Target, the bacterial ribonuclease VapC: MIVLDASAGVSFLLRIEPAYAPLRERVLRAGTLHVPQLFDLEVLHALRRYERQRFISPARAERAFARLRELRCERHPHVPLAERVWELRANLSAYDATYVALAEILEAPLITLDARLGRAPGHRAQLEVYGEDV

Starting design, a 71-residue minibinder: SKHLSKRQRAKREAAKVLREIRRTGTGTPEDLLAIFRALLNSDDDNDLPLQRELVEVFGESAVQAAFRELA

Folding the sequences together gives this model.
Amino acid sequence: MIVLDASAGVSFLLRIEPAYAPLRERVLRAGTLHVPQLFDLEVLHALRRYERQRFISPARAERAFARLRELRCERHPHVPLAERVWELRANLSAYDATYVALAEILEAPLITLDARLGRAPGHRAQLEVYGEDV
Amino acid sequence: SKHLSKRQRAKREAAKVLREIRRTGTGTPEDLLAIFRALLNSDDDNDLPLQRELVEVFGESAVQAAFRELA
């Protein structure tokens, strides 16, 4: 089982290299995918922004949205995570801390493109960072 | 023979430029950014092989930096 954050989710759904190929392989062997309910809104926000900035075509945005709707994952409510998110507030935004808290509770790796999450102190989530020099 | 959309023509031109850079080994950061933008503005699965060629030519670091700049 793995937890997927929005950065990894966007690259996976848009199929953006260099991250897509290793992410696809990781997802295939993960068994189950887990995200907080916030994930859907973060992906939608990113797709809207990329389309408005003409980074992606409208047709590409629509295809990524269709892939989001068909994504087989467990979506977790936020209230059970709230106390841990609050404890992490010194070093992580609430959005980032939600993914970290979920990964901690599930004892599952957090899949991300953002190496800065691994450098944040005060959490015990195991991170797997994609799309970087590492 | 084919009536290509504006996006499909841009994608084909980007592929030609990438093959020439691959052959000569003389690509610039501006070339990388222009090709990557053209590929991502296309919406078909055929751009994955071309994106992988960008990684082979420019390296993972440069392509990821271009993605961060465009996003």
């Amino acid at each position: 089982m793995i937890v997927l954050d929005a950065s990894a989710g966007v690259s996976f759904l848009l199929r953006i290299e260099p991250a897509y190929a290793p992410l696809r392989e990781r997802v295939l062997r993960a068994g189950t995918l887990h995200v907080p309910q916030l994930f859907d809104l973060e992906v939608l926000h990113a797709l809207r922004r990329y389309e408005r900035q003409r980074f992606i075509s409208p047709a590409r945005a629509e295809r990524a949205f269709a892939r989001l709707r068909e994504l087989r994952c467990e979506r977790h409510p936020h209230v059970p995570l709230a106390e841990r998110v609050w404890e992490l507030r010194a070093n992580l935004s609430a959005y980032d801390a939600t993914y970290v808290a979920l990964a901690e509770i599930l004892e599952a790796p957090l899949i991300t493109l953002d190496a800065r999450l691994g450098r944040a102190p005060g959490h015990r989530a195991q991170l797997e960072v994609y799309g970087e020099d590492v | 023979s084919k009536h290509l959309s504006k996006r499909q023509r841009a994608k084909r031109e980007a592929a030609k430029v990438l093959r020439e850079i691959r052959r000569t080994g003389t690509g610039t950061p501006e070339d990388l950014l222009a090709i990557f933008r053209a590929l991502l503005n296309s919406d078909d699965d055929n751009d994955l092989p071309l994106q992988r060629e960008l990684v082979e030519v420019f390296g993972e670091s440069a392509v990821q930096a271009a993605f961060r700049e465009l996003a």

The site centres on two VapC loops, R15 to P18 and R54 to S57, with their neighbouring helices and the C-terminal tail. Binder helices 2 to 4 cover the target's nonpolar I16, P18 and F55, with polar contacts around them. All structures and outcomes here are computed predictions, not measurements.

## Step 1: R52Y

Binder mutation R52Y underperforms in silico against the starting design, the initial baseline. R52 forms a salt bridge with target E17, which neutral tyrosine cannot replace. The variant has no reliable pose, so this explanation is an inference.

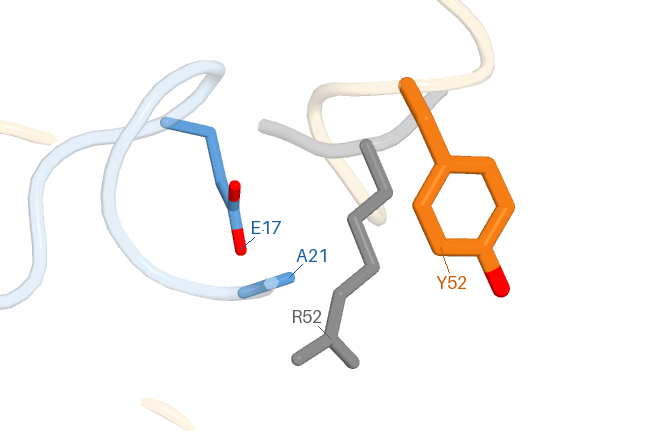
R52Y overlaid on the baseline pose, with the old side chain gray, the new one orange and target E17 and A21 blue. Only one of the repeated predictions is pictured each time, with dashes for its possible hydrogen bonds; some don't hold up in repeat predictions, and the text doesn't count them.

## Step 2: D47W and Q64Y

With D47W and Q64Y, predicted affinity decreases. Binder D47 pairs with target R60, while Q64 rests against target P18 and G131. Lost charge or added bulk could be responsible, but the pose is uncertain and neither mutation is isolated.

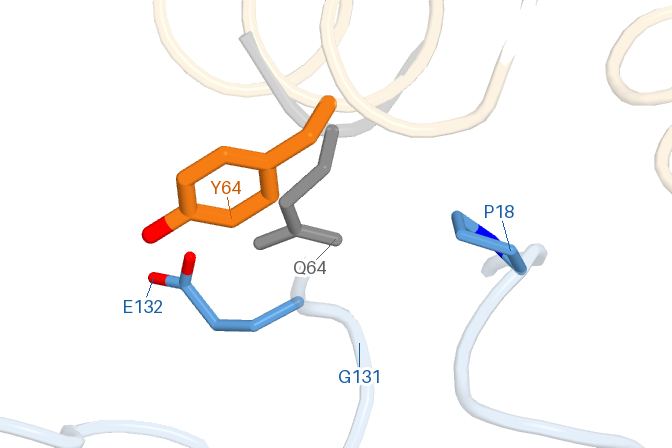
Q64Y overlaid on the baseline pose beside target P18, G131 and E132.

## Step 3: L40V

L40V comes out behind in the prediction. The leucine, on helix 2, lies against target I16 and F55. Valine may be too short to reach them, although its placement is unresolved.

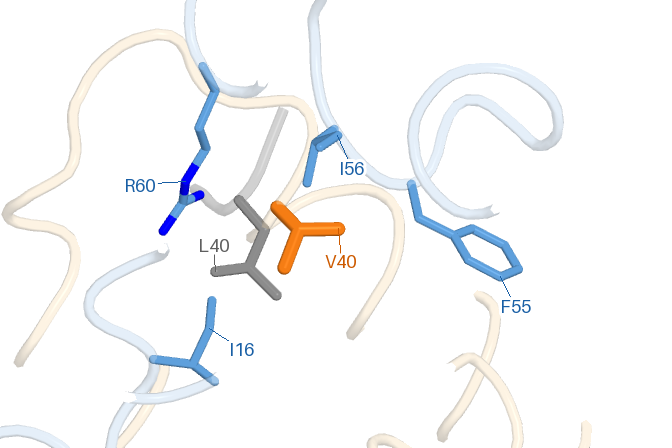
L40V with target I16, F55, I56 and R60.

## Step 4: L40G

L40G is predicted to be harmful and yields no dependable pose. Glycine removes the side chain that meets target I16 and F55 and tends to destabilise helices. Together with valine, it suggests that this patch needs leucine's nonpolar reach.

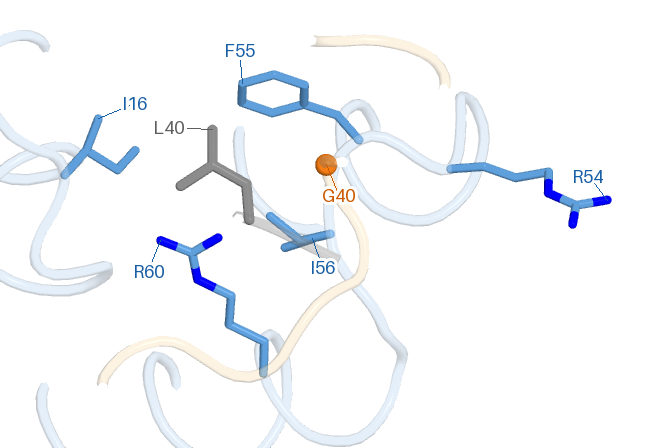
L40G with target I16, F55 and neighbouring residues.

## Step 5: S61E

The modelled interface deteriorates with S61E. Binder S61 hydrogen-bonds to target D133. Glutamate would bring a negative charge to this acidic tail in place of a donor, though no trustworthy pose confirms repulsion.

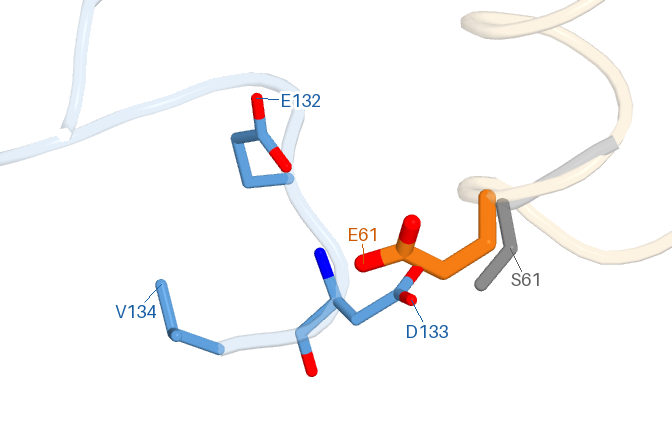
S61E overlaid on the baseline pose near target E132, D133 and V134.

## Step 6: D43F

D43F lowers predicted affinity. D43, in a binder loop, touches target A59, near target R60 and R63. A hydrophobic ring may suit this basic edge less than aspartate does, but its contacts cannot be assigned.

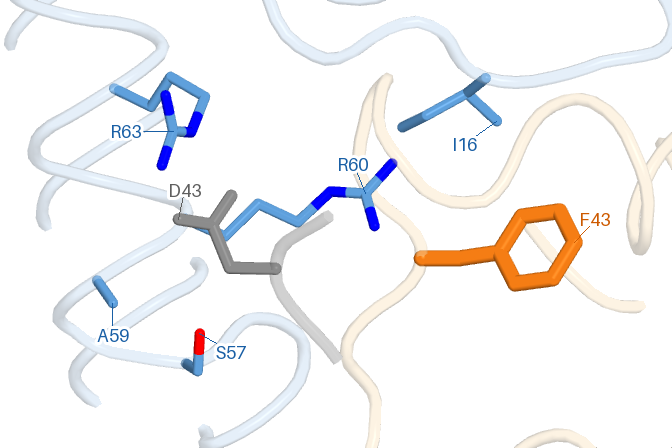
D43F overlaid on the baseline pose near target A59, R60 and R63.

## Step 7: R52K and S61H

R52K and S61H together underperform in silico. Lysine keeps the charge facing target E17 but changes its geometry, and histidine is bulkier than the serine bonded to target D133. Either could matter, and the complex is too uncertain to interpret.

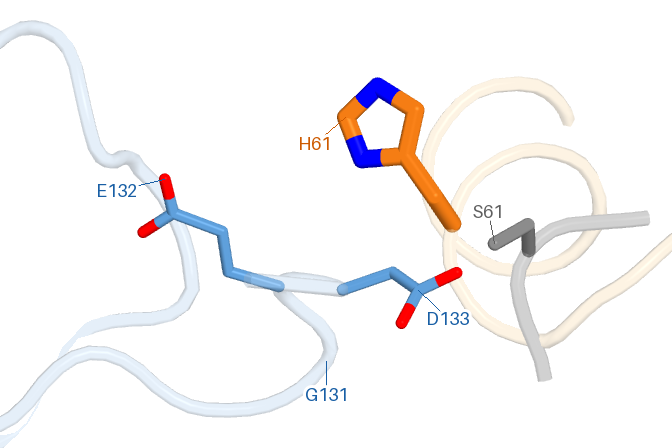
S61H with target G131, E132 and D133.

## Step 8: D43Y

D43Y falls behind the baseline in the prediction, with no settled pose. As with phenylalanine, a large neutral ring may be a poor substitute for aspartate beside target A59, even with an added hydroxyl.

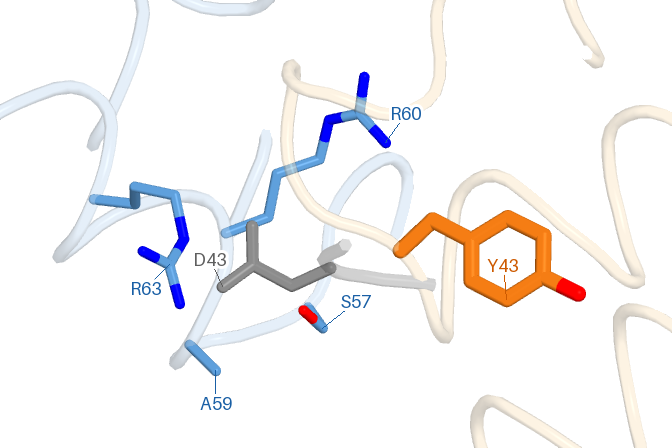
D43Y overlaid on the baseline pose near target S57, A59, R60 and R63.

## Step 9: Q51Y and F67I

Combining Q51Y with F67I is predicted to be harmful. Binder Q51 hydrogen-bonds to the backbone of target R15 and E17, and binder F67 covers target I16 and F55. Losing either the amide or the phenyl ring could explain the result; the new arrangement is undetermined.

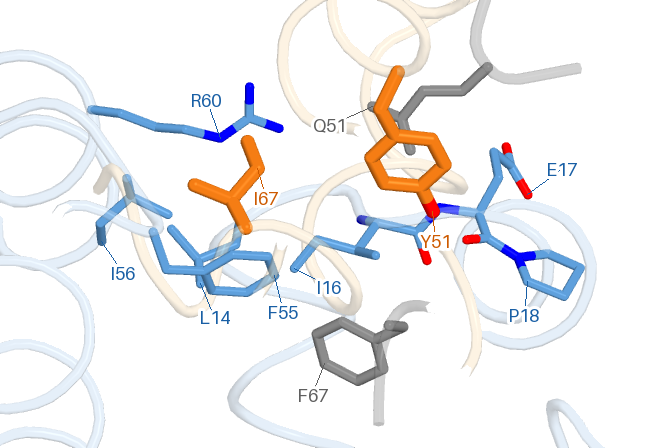
Q51Y and F67I overlaid on the baseline pose near target I16, E17, P18 and F55.

## Step 10: D45Q

Predicted affinity decreases with D45Q. Binder D45 forms a salt bridge with target R67, so neutralising it is the likely cost, although the variant cannot be placed reliably.

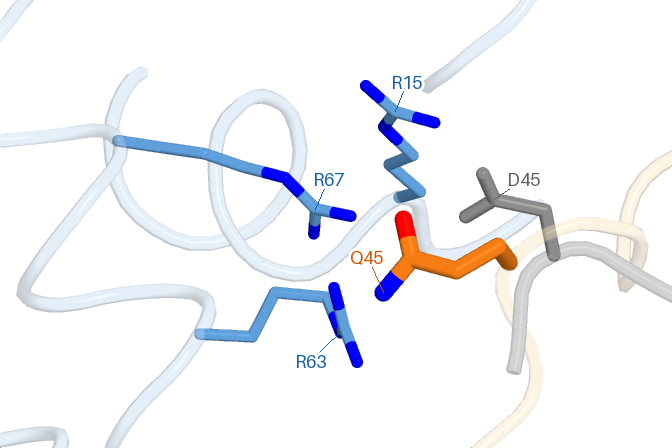
D45Q overlaid on the baseline pose near target R15, R63 and R67.

## Step 11: V63Y

V63Y underperforms in silico, leaving the starting design as the baseline. The valine, on helix 4, sits against target P18. Tyrosine may crowd that contact, but there is no firm pose to show it.

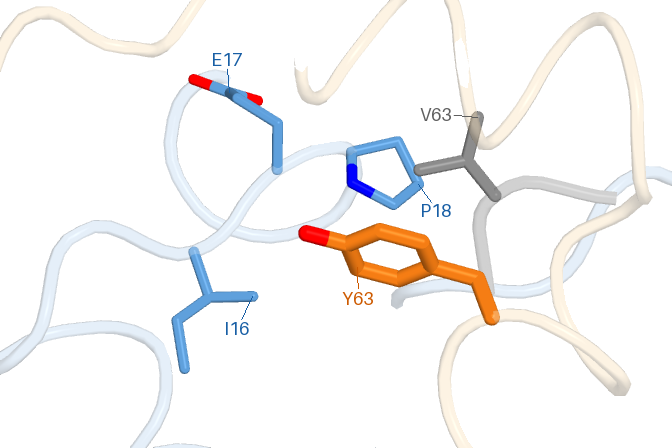
V63Y with target I16, E17 and P18.

## Step 12: E60A

With E60A, the modelled interface improves greatly, and this variant becomes the baseline. Alanine contacts target P18 just as glutamate does, so the benefit plausibly comes from removing a negative charge near target E132 and D133.

Elsewhere, binder R37 gains a hydrogen bond to the backbone of target Q53, binder L40 pairs backbone to backbone with target S57, and binder L48 reaches target E17. The backbone bond from binder L39 to target R60 disappears, as does the contact of binder D43 with target A59.

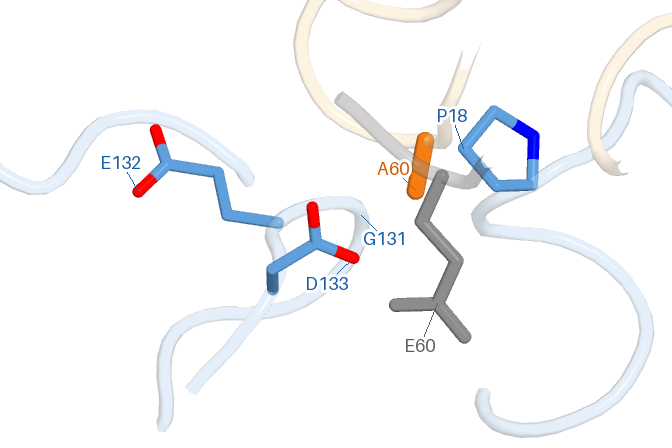
E60A with target P18, G131, E132 and D133.

## Step 13: N41A

N41A is predicted to be harmless but brings no gain, and is not kept. The asparagine hydrogen-bonds to the backbone of target S57, whereas alanine only grazes target R54 to S57. Binder R37 and L40 also lose their bonds to the target backbone, while the backbone of binder D44 gains one to target R60. These contacts do not readily explain the unchanged outcome.

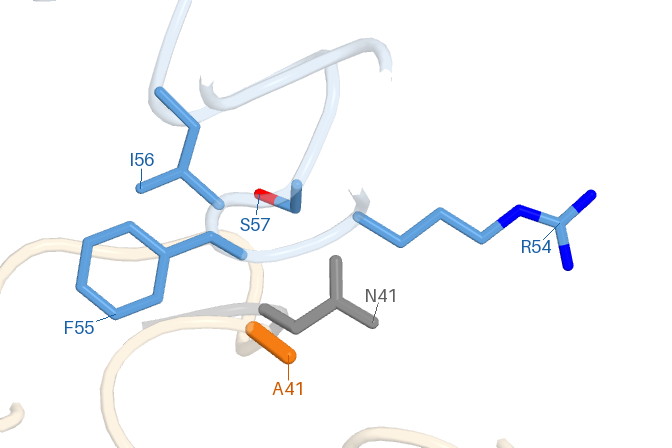
N41A with target R54, F55, I56 and S57.

## Step 14: F36I and D43E

F36I with D43E sharply decreases predicted affinity. Binder F36 lies against target I16 and F55, but isoleucine makes no persistent target contact. E43 retains the backbone hydrogen bond that D43 makes to target R63 in this baseline, and a bond to the backbone of target R54 passes from binder R37 to N41. Lost aromatic packing seems the likelier cause, though neither mutation is tested alone.

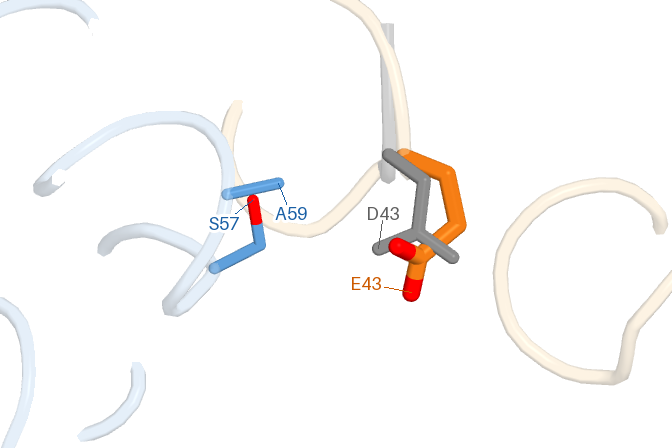
D43E with target S57 and A59.

## Step 15: S42D and D43H

S42D and D43H come out far behind in the prediction. In the baseline, binder S42 and D43 make backbone hydrogen bonds with target S57 and R63, respectively. The substitutions may distort the binder loop, but their effects cannot be separated and no credible pose emerges.

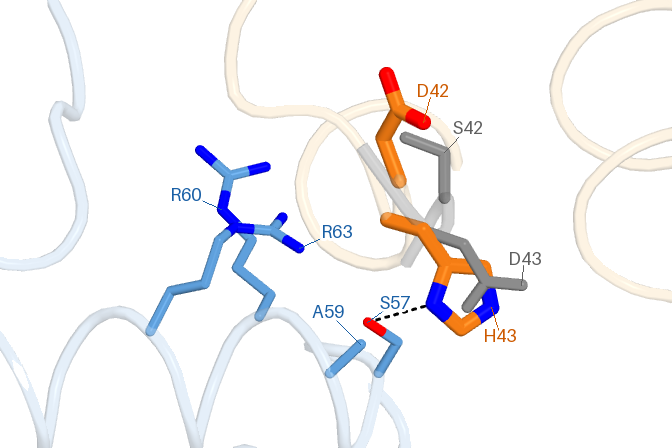
S42D and D43H with target S57, A59, R60 and R63.

## Step 16: L39I and N41Y

The variant with L39I and N41Y outperforms the baseline in silico, and both mutations are kept. Binder I39, like the leucine, only brushes target R60. Y41 trades asparagine's bond to the target S57 backbone for packing against target R54, I56 and S57. Binder Q64 gains contact with target L113 and bonds to the backbone of target Y130 and G131, while binder D43 loses its bond to target R63. The broad tyrosine ring may suit this target loop, but the gain can be assigned only to the pair.

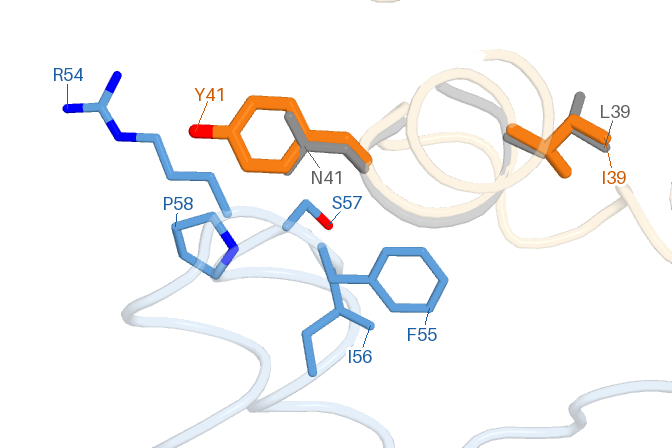
L39I and N41Y with target R54, F55, I56, S57 and P58.

## Overall design and interface

The best design carries L39I, N41Y and E60A, and its predicted affinity is far above that of the start.

Final sequence: SKHLSKRQRAKREAAKVLREIRRTGTGTPEDLLAIFRAILYSDDDNDLPLQRELVEVFGASAVQAAFRELA

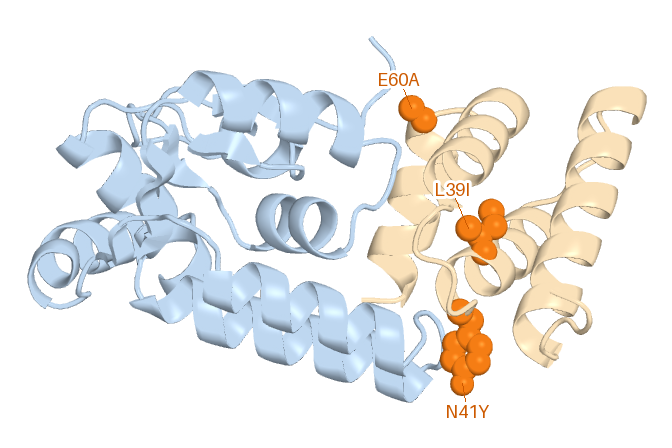
The final complex, with VapC pale blue, the binder pale orange and the side chains changed by L39I, N41Y and E60A as orange spheres.

The predictions favor large nonpolar side chains at binder F36, L40 and F67 over target I16 and F55, and compact ones at A60 and V63 against target P18. Around this core, they favor binder R52 opposite target E17, acidic D45 and D47 opposite the target's arginines, and neutral hydrogen-bonding groups at Q51, S61 and Q64. Binder position 41 tolerates alanine and does better with tyrosine when accompanied by I39. Support for F36, D47, Q51, Q64 and F67 rests only on modelled contacts and paired mutations.

The changes to avoid, according to the predictions, are acidic residues at binder positions 60 and 61 near the target's acidic tail, a shortened side chain at 40, aromatic rings at 43 or 63, and loss of the charges that form salt bridges.